Side-chain replacements in a minibinder against a putative Se/S carrier protein-like domain

The starting design is an 81-residue minibinder that lays two helices against a putative Se/S carrier protein-like domain-containing protein from Clostridiaceae. All structures and changes in binding described here come from computation, not measurement.

Target sequence: MKNEEFYVIAFESTHHAIQTEKDLRTRFKIETIPTPREISASCGLSIKFSKDLFTDVTDLLKKDEKKYNVFRVEWVGGQRQITKVT

Starting design: SSELEEIIRALRRIIRKYYRELRRLSRRLRRLFREARRNPERRAELMEEIRGLIMEYRDVMDALEILEKDLEALEKAAKNS

Folding the sequences together gives this model.
Amino acid sequence: MKNEEFYVIAFESTHHAIQTEKDLRTRFKIETIPTPREISASCGLSIKFSKDLFTDVTDLLKKDEKKYNVFRVEWVGGQRQITKVT
Amino acid sequence: SSELEEIIRALRRIIRKYYRELRRLSRRLRRLFREARRNPERRAELMEEIRGLIMEYRDVMDALEILEKDLEALEKAAKNS
């Protein structure tokens, strides 16, 4: 899946990250990943999901009152590029 | 078990997974370095793959450092509750 675009949810709390993963995995295909080093976050655990799920996942996350950020991850010229979308 | 204990168990599982990932990446890196040494005509291709794996390795190491500290804090909180 080289060059495939995907999204990452980053958190400031490991407790929040794990609770969010538990909620999302019942509804969507998601994966926990190590937080990419380009992302400045307090938590080393992030949630990866495919671009096809962007609207559905972000709509659910908007109900969450705790702080999170969503990033787009893509490969441009062999370099990992990460763009904040929240 | 309590909500906090469930989170601690999940975190421990993730940390174990990441240590296994480090070992897998290390083995893969060693194999690729050997292949690059034995096959100079493929060195540029193989070094590009090696660079990507090193990036993954560093992500896992950075995450583990943070997660280990988080686990320690959560375990302390659970003991005090």

The binder's first helix runs along a target helix bearing Thr14, His15, Ile18 and Lys22, and reaches the strand residues Ile33 and Leu45. Its second helix crosses the target's Pro34, Pro36 and Gly44 and forms salt bridges with the target's Arg37 and Arg80. Each mutant is made from the best design so far, the incumbent, and compared with it. All replacements are in the binder.

The first mutant, Ile7Tyr, is predicted to bind far better than the starting design. The isoleucine in the first helix rests against the target's His15 and Ile18. Tyrosine keeps these contacts, extends to Thr14 and hydrogen-bonds to the backbone of His15. A broad ring with a polar tip plausibly suits this partly polar surface, outweighing the hydrogen bonds lost from binder Glu3 and Arg51. The mutant becomes the incumbent.

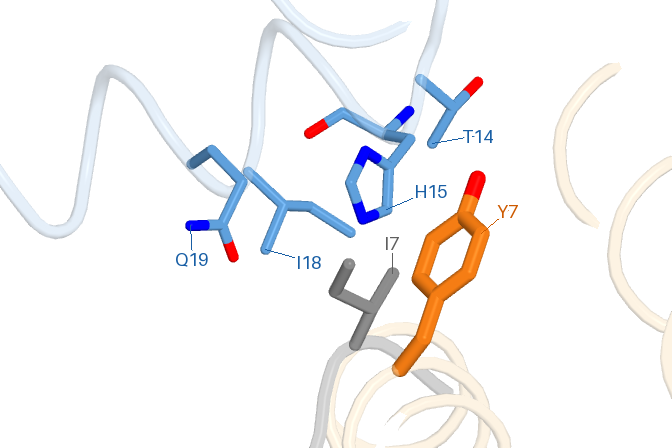
Ile7Tyr beside target Thr14, His15, Ile18 and Gln19, with the old side chain in gray, the new one in orange and target residues in blue. Dashes in these pictures mark polar contacts in a single prediction; the description keeps to bonds found in a majority of the models.

With Lys17His, predicted affinity falls below that of the incumbent. In that design, the lysine reaches from the first helix to hydrogen-bond with both the side chain and the backbone of target Thr32. Histidine, shorter and less flexible, makes no lasting contact. The lost reach probably explains the decline, and lysine stays.

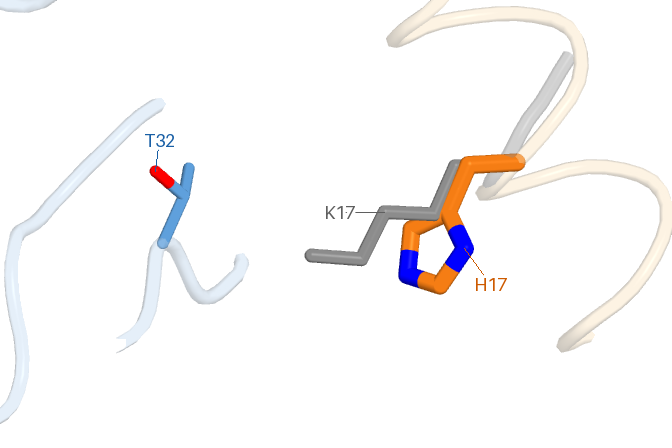
Lys17His with target Thr32.

The double mutant Tyr7Phe and Ile66Val is judged far worse in predicted binding. Phenylalanine covers the same target residues as tyrosine but lacks the hydroxyl that bonds to the His15 backbone. In the second helix, valine loses the isoleucine's faint contact with target Cys43. The missing hydrogen bond is the more obvious suspect, although the pairing prevents a firm assignment. Neither replacement is kept.

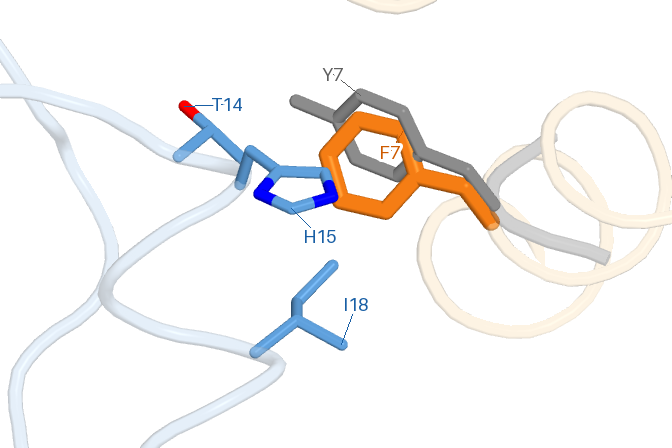
Tyr7Phe with target Thr14, His15 and Ile18.

A mutant carrying Glu3Gln and Leu67Ala is expected to associate far less readily than the incumbent. Glutamine grazes target His15 much as glutamate does, while alanine gives up the leucine's light touch on target Thr14. Elsewhere, binder Tyr7 loses its hydrogen bond and binder Ile14 leaves target Ile18. One or both replacements may therefore disturb the seating of the first helix, and the pair is discarded.

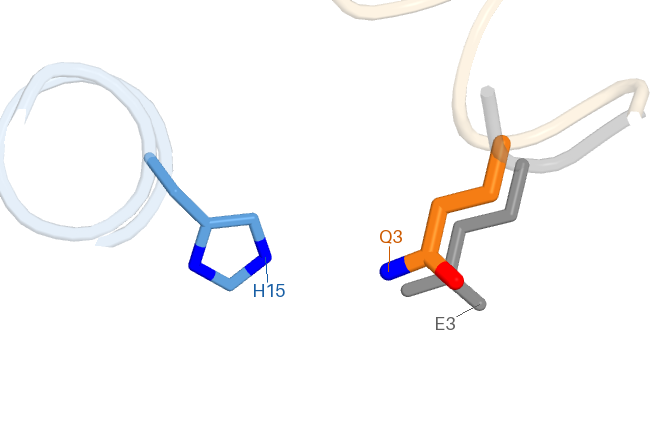
Glu3Gln with target His15.

The prediction for Leu11Lys with Ile14Ala is that binding weakens greatly. In the incumbent, binder Ile14 packs against target Ile18 and Leu45, and Leu11 lies lightly against target Thr14 and Ile18. The mutant cannot be placed reliably on the target, so its contacts are unknown. Adding a charge and removing hydrophobic bulk could each spoil this patch, and both original residues remain.

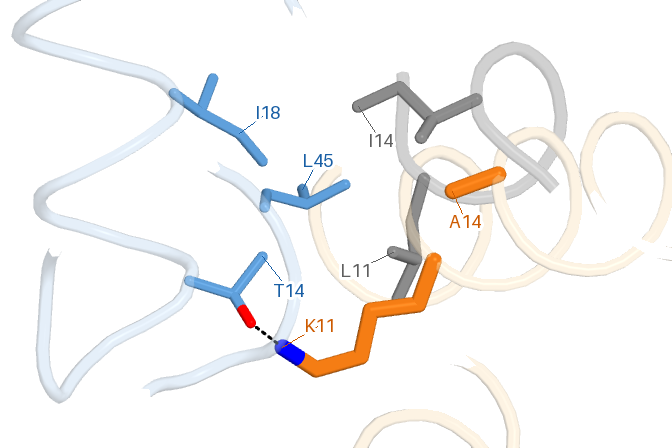
Leu11Lys and Ile14Ala with target Thr14, Ile18 and Leu45.

Glu48Pro with Ala63Ser, both in the second helix, gives better computed binding. Proline sits against target Gly77, as the glutamate does. Serine preserves the alanine's packing on target Pro34 and Gly44 and adds a hydrogen bond to the Gly44 backbone. A small hydroxyl is a reasonable partner for backbone exposed at a glycine, but the proline may also contribute. Both replacements pass into the new incumbent.

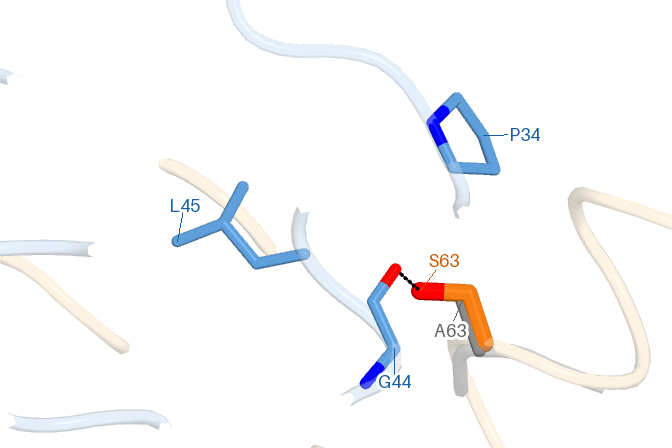
Ala63Ser with target Pro34, Gly44 and Leu45.

For Gly52Trp, modelled affinity is diminished. The glycine in the second helix only brushes target Trp75 and Gly78, whereas tryptophan packs against Lys2 and Trp75. However, binder Pro48 and Arg51 both lose hold of target Gly77, and binder Tyr18 loses its packing on target Ile33. The large ring seems to gain its contacts at its neighbours' expense, and it is not retained.

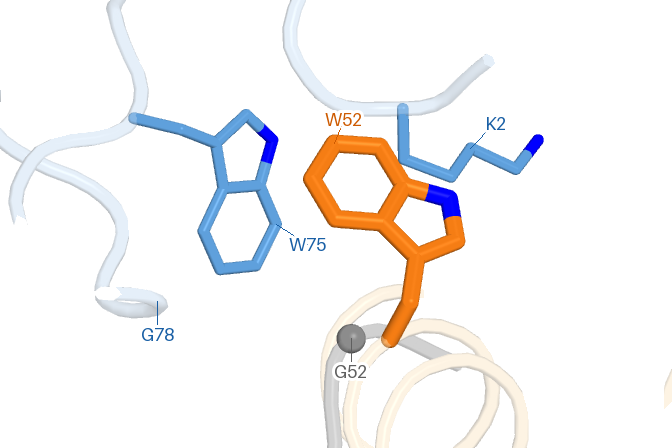
Gly52Trp with target Lys2, Trp75 and Gly78.

Val60Trp is judged to bind worse than the incumbent in the prediction. Valine in the second helix touches target Pro34, and tryptophan spreads onto Ile33 as well. Some contacts appear elsewhere, including a salt bridge from binder Arg13 to target Glu21, but binder Lys17 loses a hydrogen bond to target Thr32 and Pro48 leaves the target loop at Gly77. This rearrangement suggests crowding, and the incumbent stands.

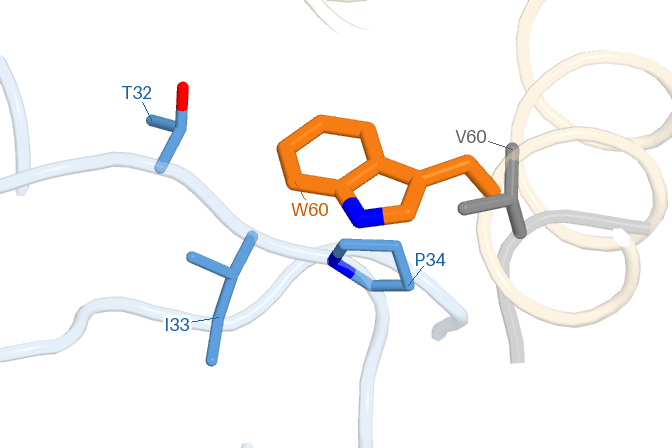
Val60Trp with target Thr32, Ile33 and Pro34.

The Val60Ala mutant is expected to associate more readily than the incumbent. Alanine touches target Pro34 just as valine does, so the contacts alone do not explain the gain. Taken with the tryptophan result, it suggests that space here is limited, and alanine's strong helical propensity may also help. Ala60 is carried forward.

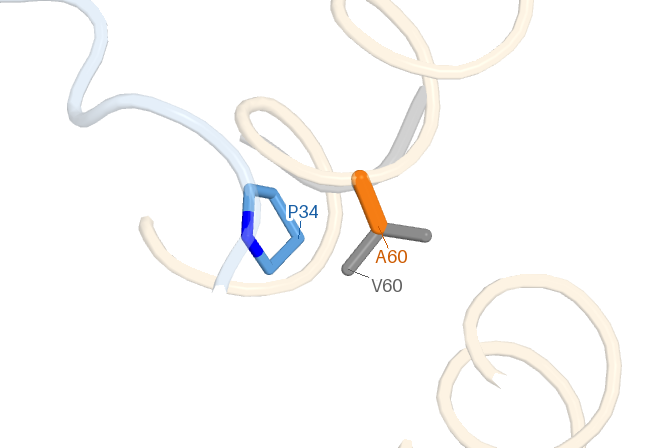
Val60Ala with target Pro34.

Gly52Ala is predicted to leave binding essentially unchanged. The added methyl group turns a glancing contact with target Trp75 into packing, while the distant salt bridge between binder Glu6 and target Lys22 disappears. The site apparently accepts a small side chain without net benefit, so glycine stays.

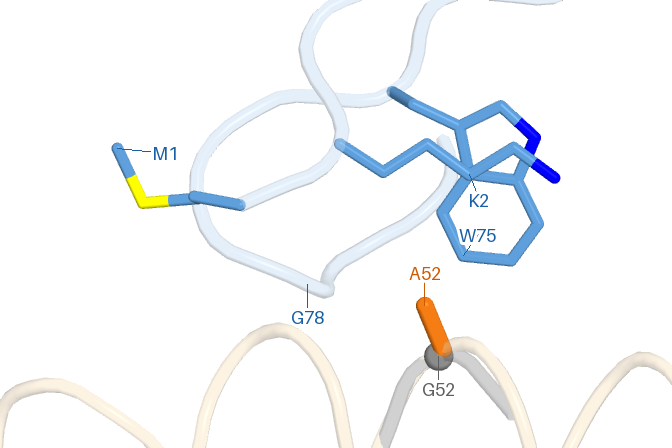
Gly52Ala with target Met1, Lys2, Trp75 and Gly78.

Glu49Met is about equivalent to the incumbent in computed binding. Both side chains only skim target Met1 from the second helix. Exchanging a charge for a hydrophobic group probably matters little where so little surface is buried, and the replacement is not adopted.

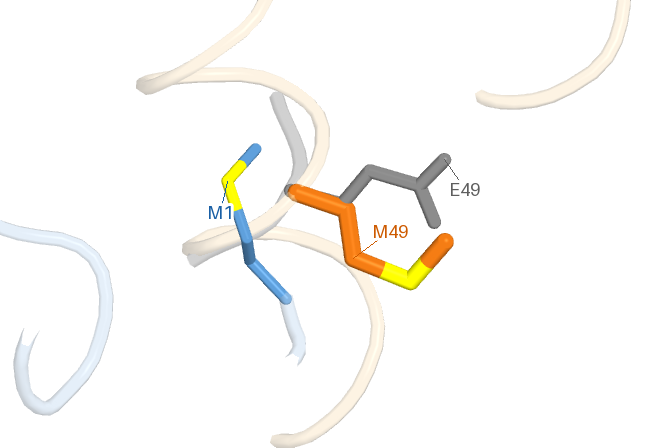
Glu49Met with target Met1.

With Leu11Asn and Asp70Leu together, predicted affinity drops steeply. The incumbent's Leu11 lies near target Thr14 and Ile18, and its Asp70, in the second helix, hydrogen-bonds to that threonine. No trustworthy bound arrangement emerges for the mutant, which is dropped. Both mutants with a polar residue at position 11 fare this way, perhaps because the leucine supports the binder's own helix packing, but each carries a second replacement.

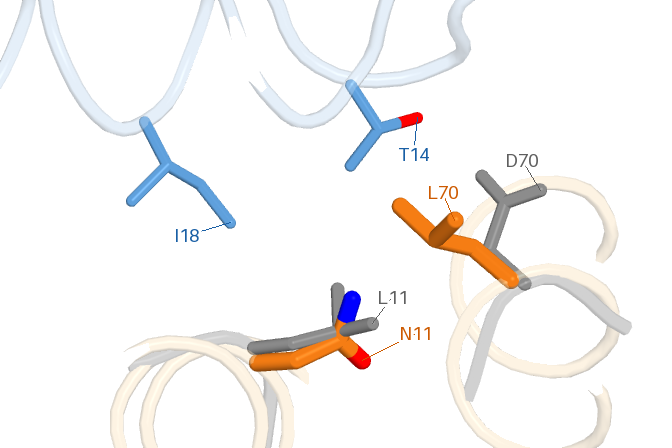
Leu11Asn and Asp70Leu, laid onto the earlier design's pose, with target Thr14 and Ile18.

Asp70Ser alone is judged comparable to the incumbent in modelled binding. Serine gives up the hydrogen bond to target Thr14 and stays only loosely in contact, while binder Asp59 gains packing on target Thr35. The bond thus appears dispensable, and its loss alone is unlikely to explain the previous mutant, though leucine could be unwelcome here for other reasons. Aspartate remains.

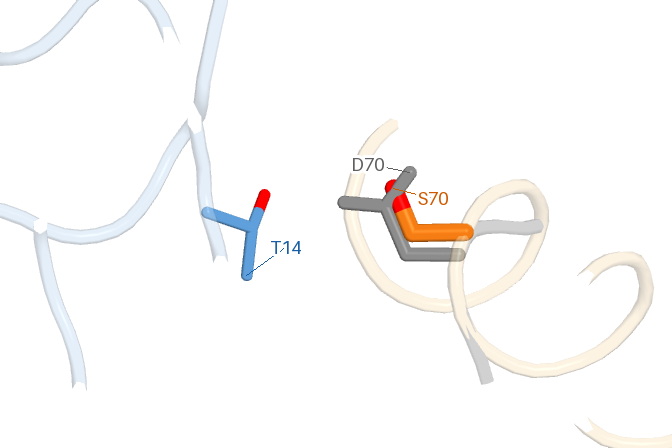
Asp70Ser with target Thr14.

The Leu53Trp mutant is expected to associate about as readily as the incumbent. From the second helix, tryptophan packs on target Met1, which leucine scarcely reaches. A chain terminus is often mobile, which may be why covering it brings no clear return. Leucine is kept.

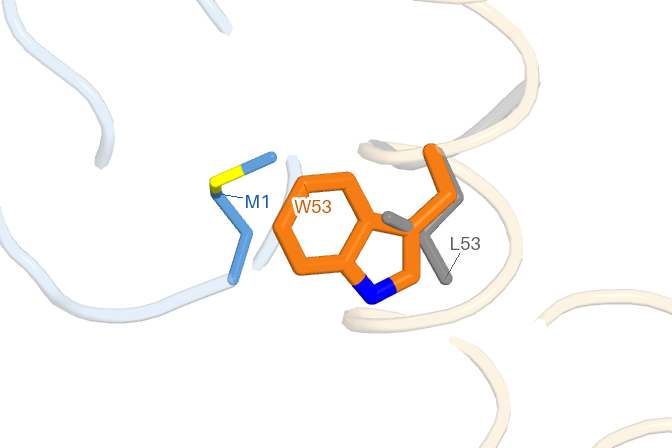
Leu53Trp with target Met1.

Glu6Asp, by prediction, makes little difference to binding. Glutamate in the first helix forms a salt bridge with target Lys22, whereas the shorter aspartate holds no steady contact. Exposed ion pairs compete with water and often contribute little, a reading consistent with the loss of this same bridge in Gly52Ala. The incumbent is unchanged.

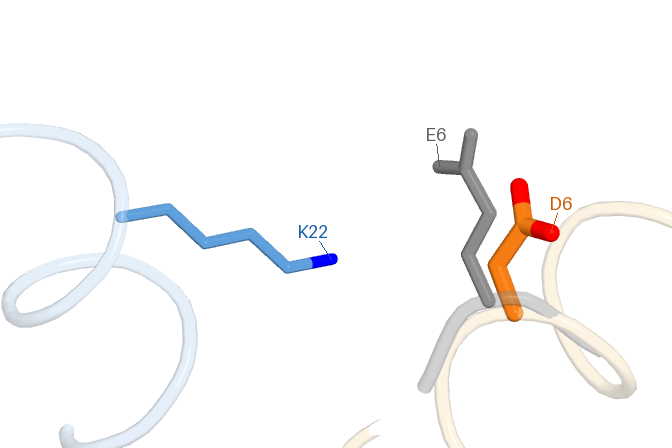
Glu6Asp with target Lys22.

Gly52Val comes out roughly level with the incumbent in computed binding. Valine packs against target Trp75 and Gly78 without the losses that accompany tryptophan. Position 52 therefore seems to tolerate modest bulk without rewarding it, and glycine again stays.

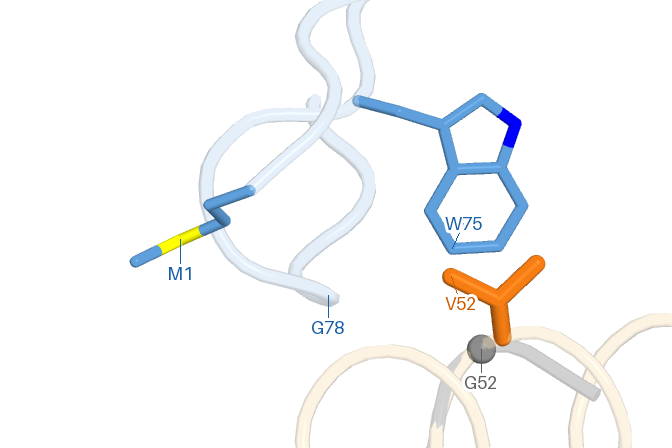
Gly52Val with target Met1, Trp75 and Gly78.

For Tyr18Phe with Met55Ile, predicted affinity improves. Tyrosine in the first helix packs on target Ile33 and Pro34 and hydrogen-bonds to the Ile33 backbone. Phenylalanine forfeits that bond but extends its packing to Thr32 and Leu45. In the second helix, isoleucine takes over the methionine's contact with target Trp75. Binder Leu67 also meets target Gly44, while Ala60 leaves the target's Pro34. A nonpolar ring may settle better among these largely hydrophobic strand residues, but the two replacements share the credit, and both enter the incumbent.

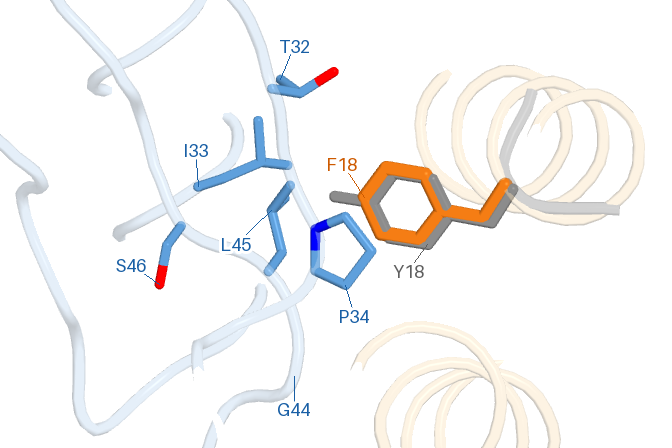
Tyr18Phe with target Thr32, Ile33, Pro34, Gly44, Leu45 and Ser46.

Asp59His is judged far worse than the incumbent in predicted binding. The aspartate in the second helix packs on target Pro36, hydrogen-bonds to the Arg37 backbone and forms a salt bridge with Arg80, despite lying near the like-charged Glu38. Histidine keeps the first two interactions and adds a bond to the Thr35 backbone, but the salt bridge is gone. Binder Pro48 and Arg51 also release target Gly77, and binder Ile14 loses target Ile18. A compact negative group appears to matter here, and aspartate is retained.

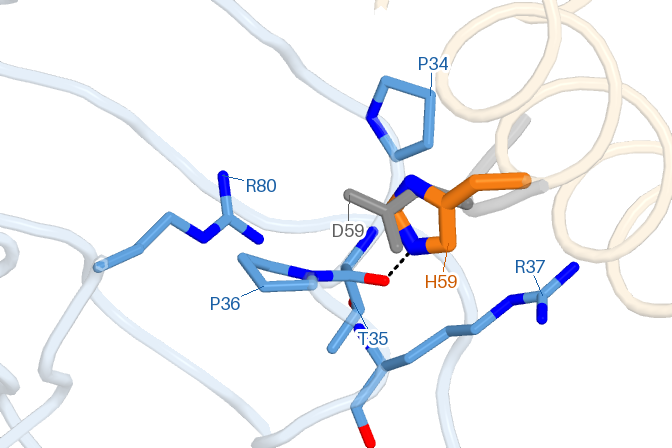
Asp59His with target Pro34, Thr35, Pro36, Arg37 and Arg80.

The best design overall carries Ile7Tyr, Tyr18Phe, Glu48Pro, Met55Ile, Val60Ala and Ala63Ser. It has a confidently modelled interface and is predicted to bind far better than the starting design.

Final design: SSELEEYIRALRRIIRKFYRELRRLSRRLRRLFREARRNPERRAELMPEIRGLIIEYRDAMDSLEILEKDLEALEKAAKNS

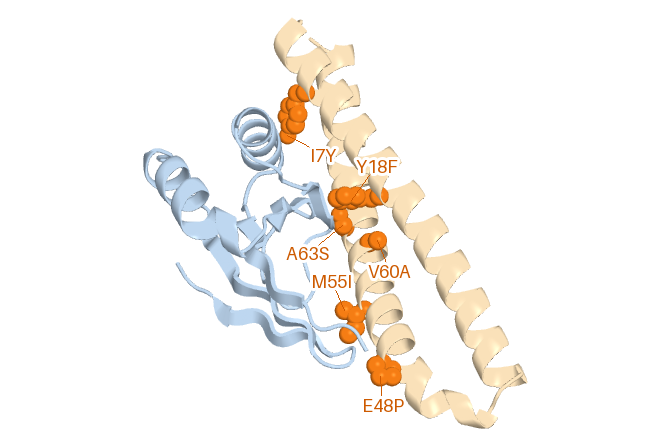
The final complex, with the target in pale blue, the binder in pale orange and side chains that differ from the start as orange spheres.

On the binder's first helix, the predictions favor tyrosine at position 7, covering target Thr14, His15 and Ile18 and bonding to the backbone, and a long hydrogen-bond donor such as lysine at 17, reaching target Thr32. They also favor hydrophobic residues at 11, 14 and 18 over the patch around target Ile18, Pro34 and Leu45, although that evidence comes from paired replacements.

On the second helix, they favor aspartate at 59, facing target Arg80 and the Arg37 backbone, and a side chain as small as alanine at 60. Serine at 63 against target Gly44, proline at 48 against Gly77 and isoleucine at 55 against Trp75 belong to favored pairs, with their separate contributions unresolved. Binder positions 6, 49, 52, 53 and 70 accept some substitution without predicted gain. The changes to avoid are tryptophan at 52 or 60, histidine at 17 or 59 and, less certainly, a polar residue at 11, removal of the Tyr7 hydroxyl, or trimming of the hydrophobic side chains at 14, 66 and 67.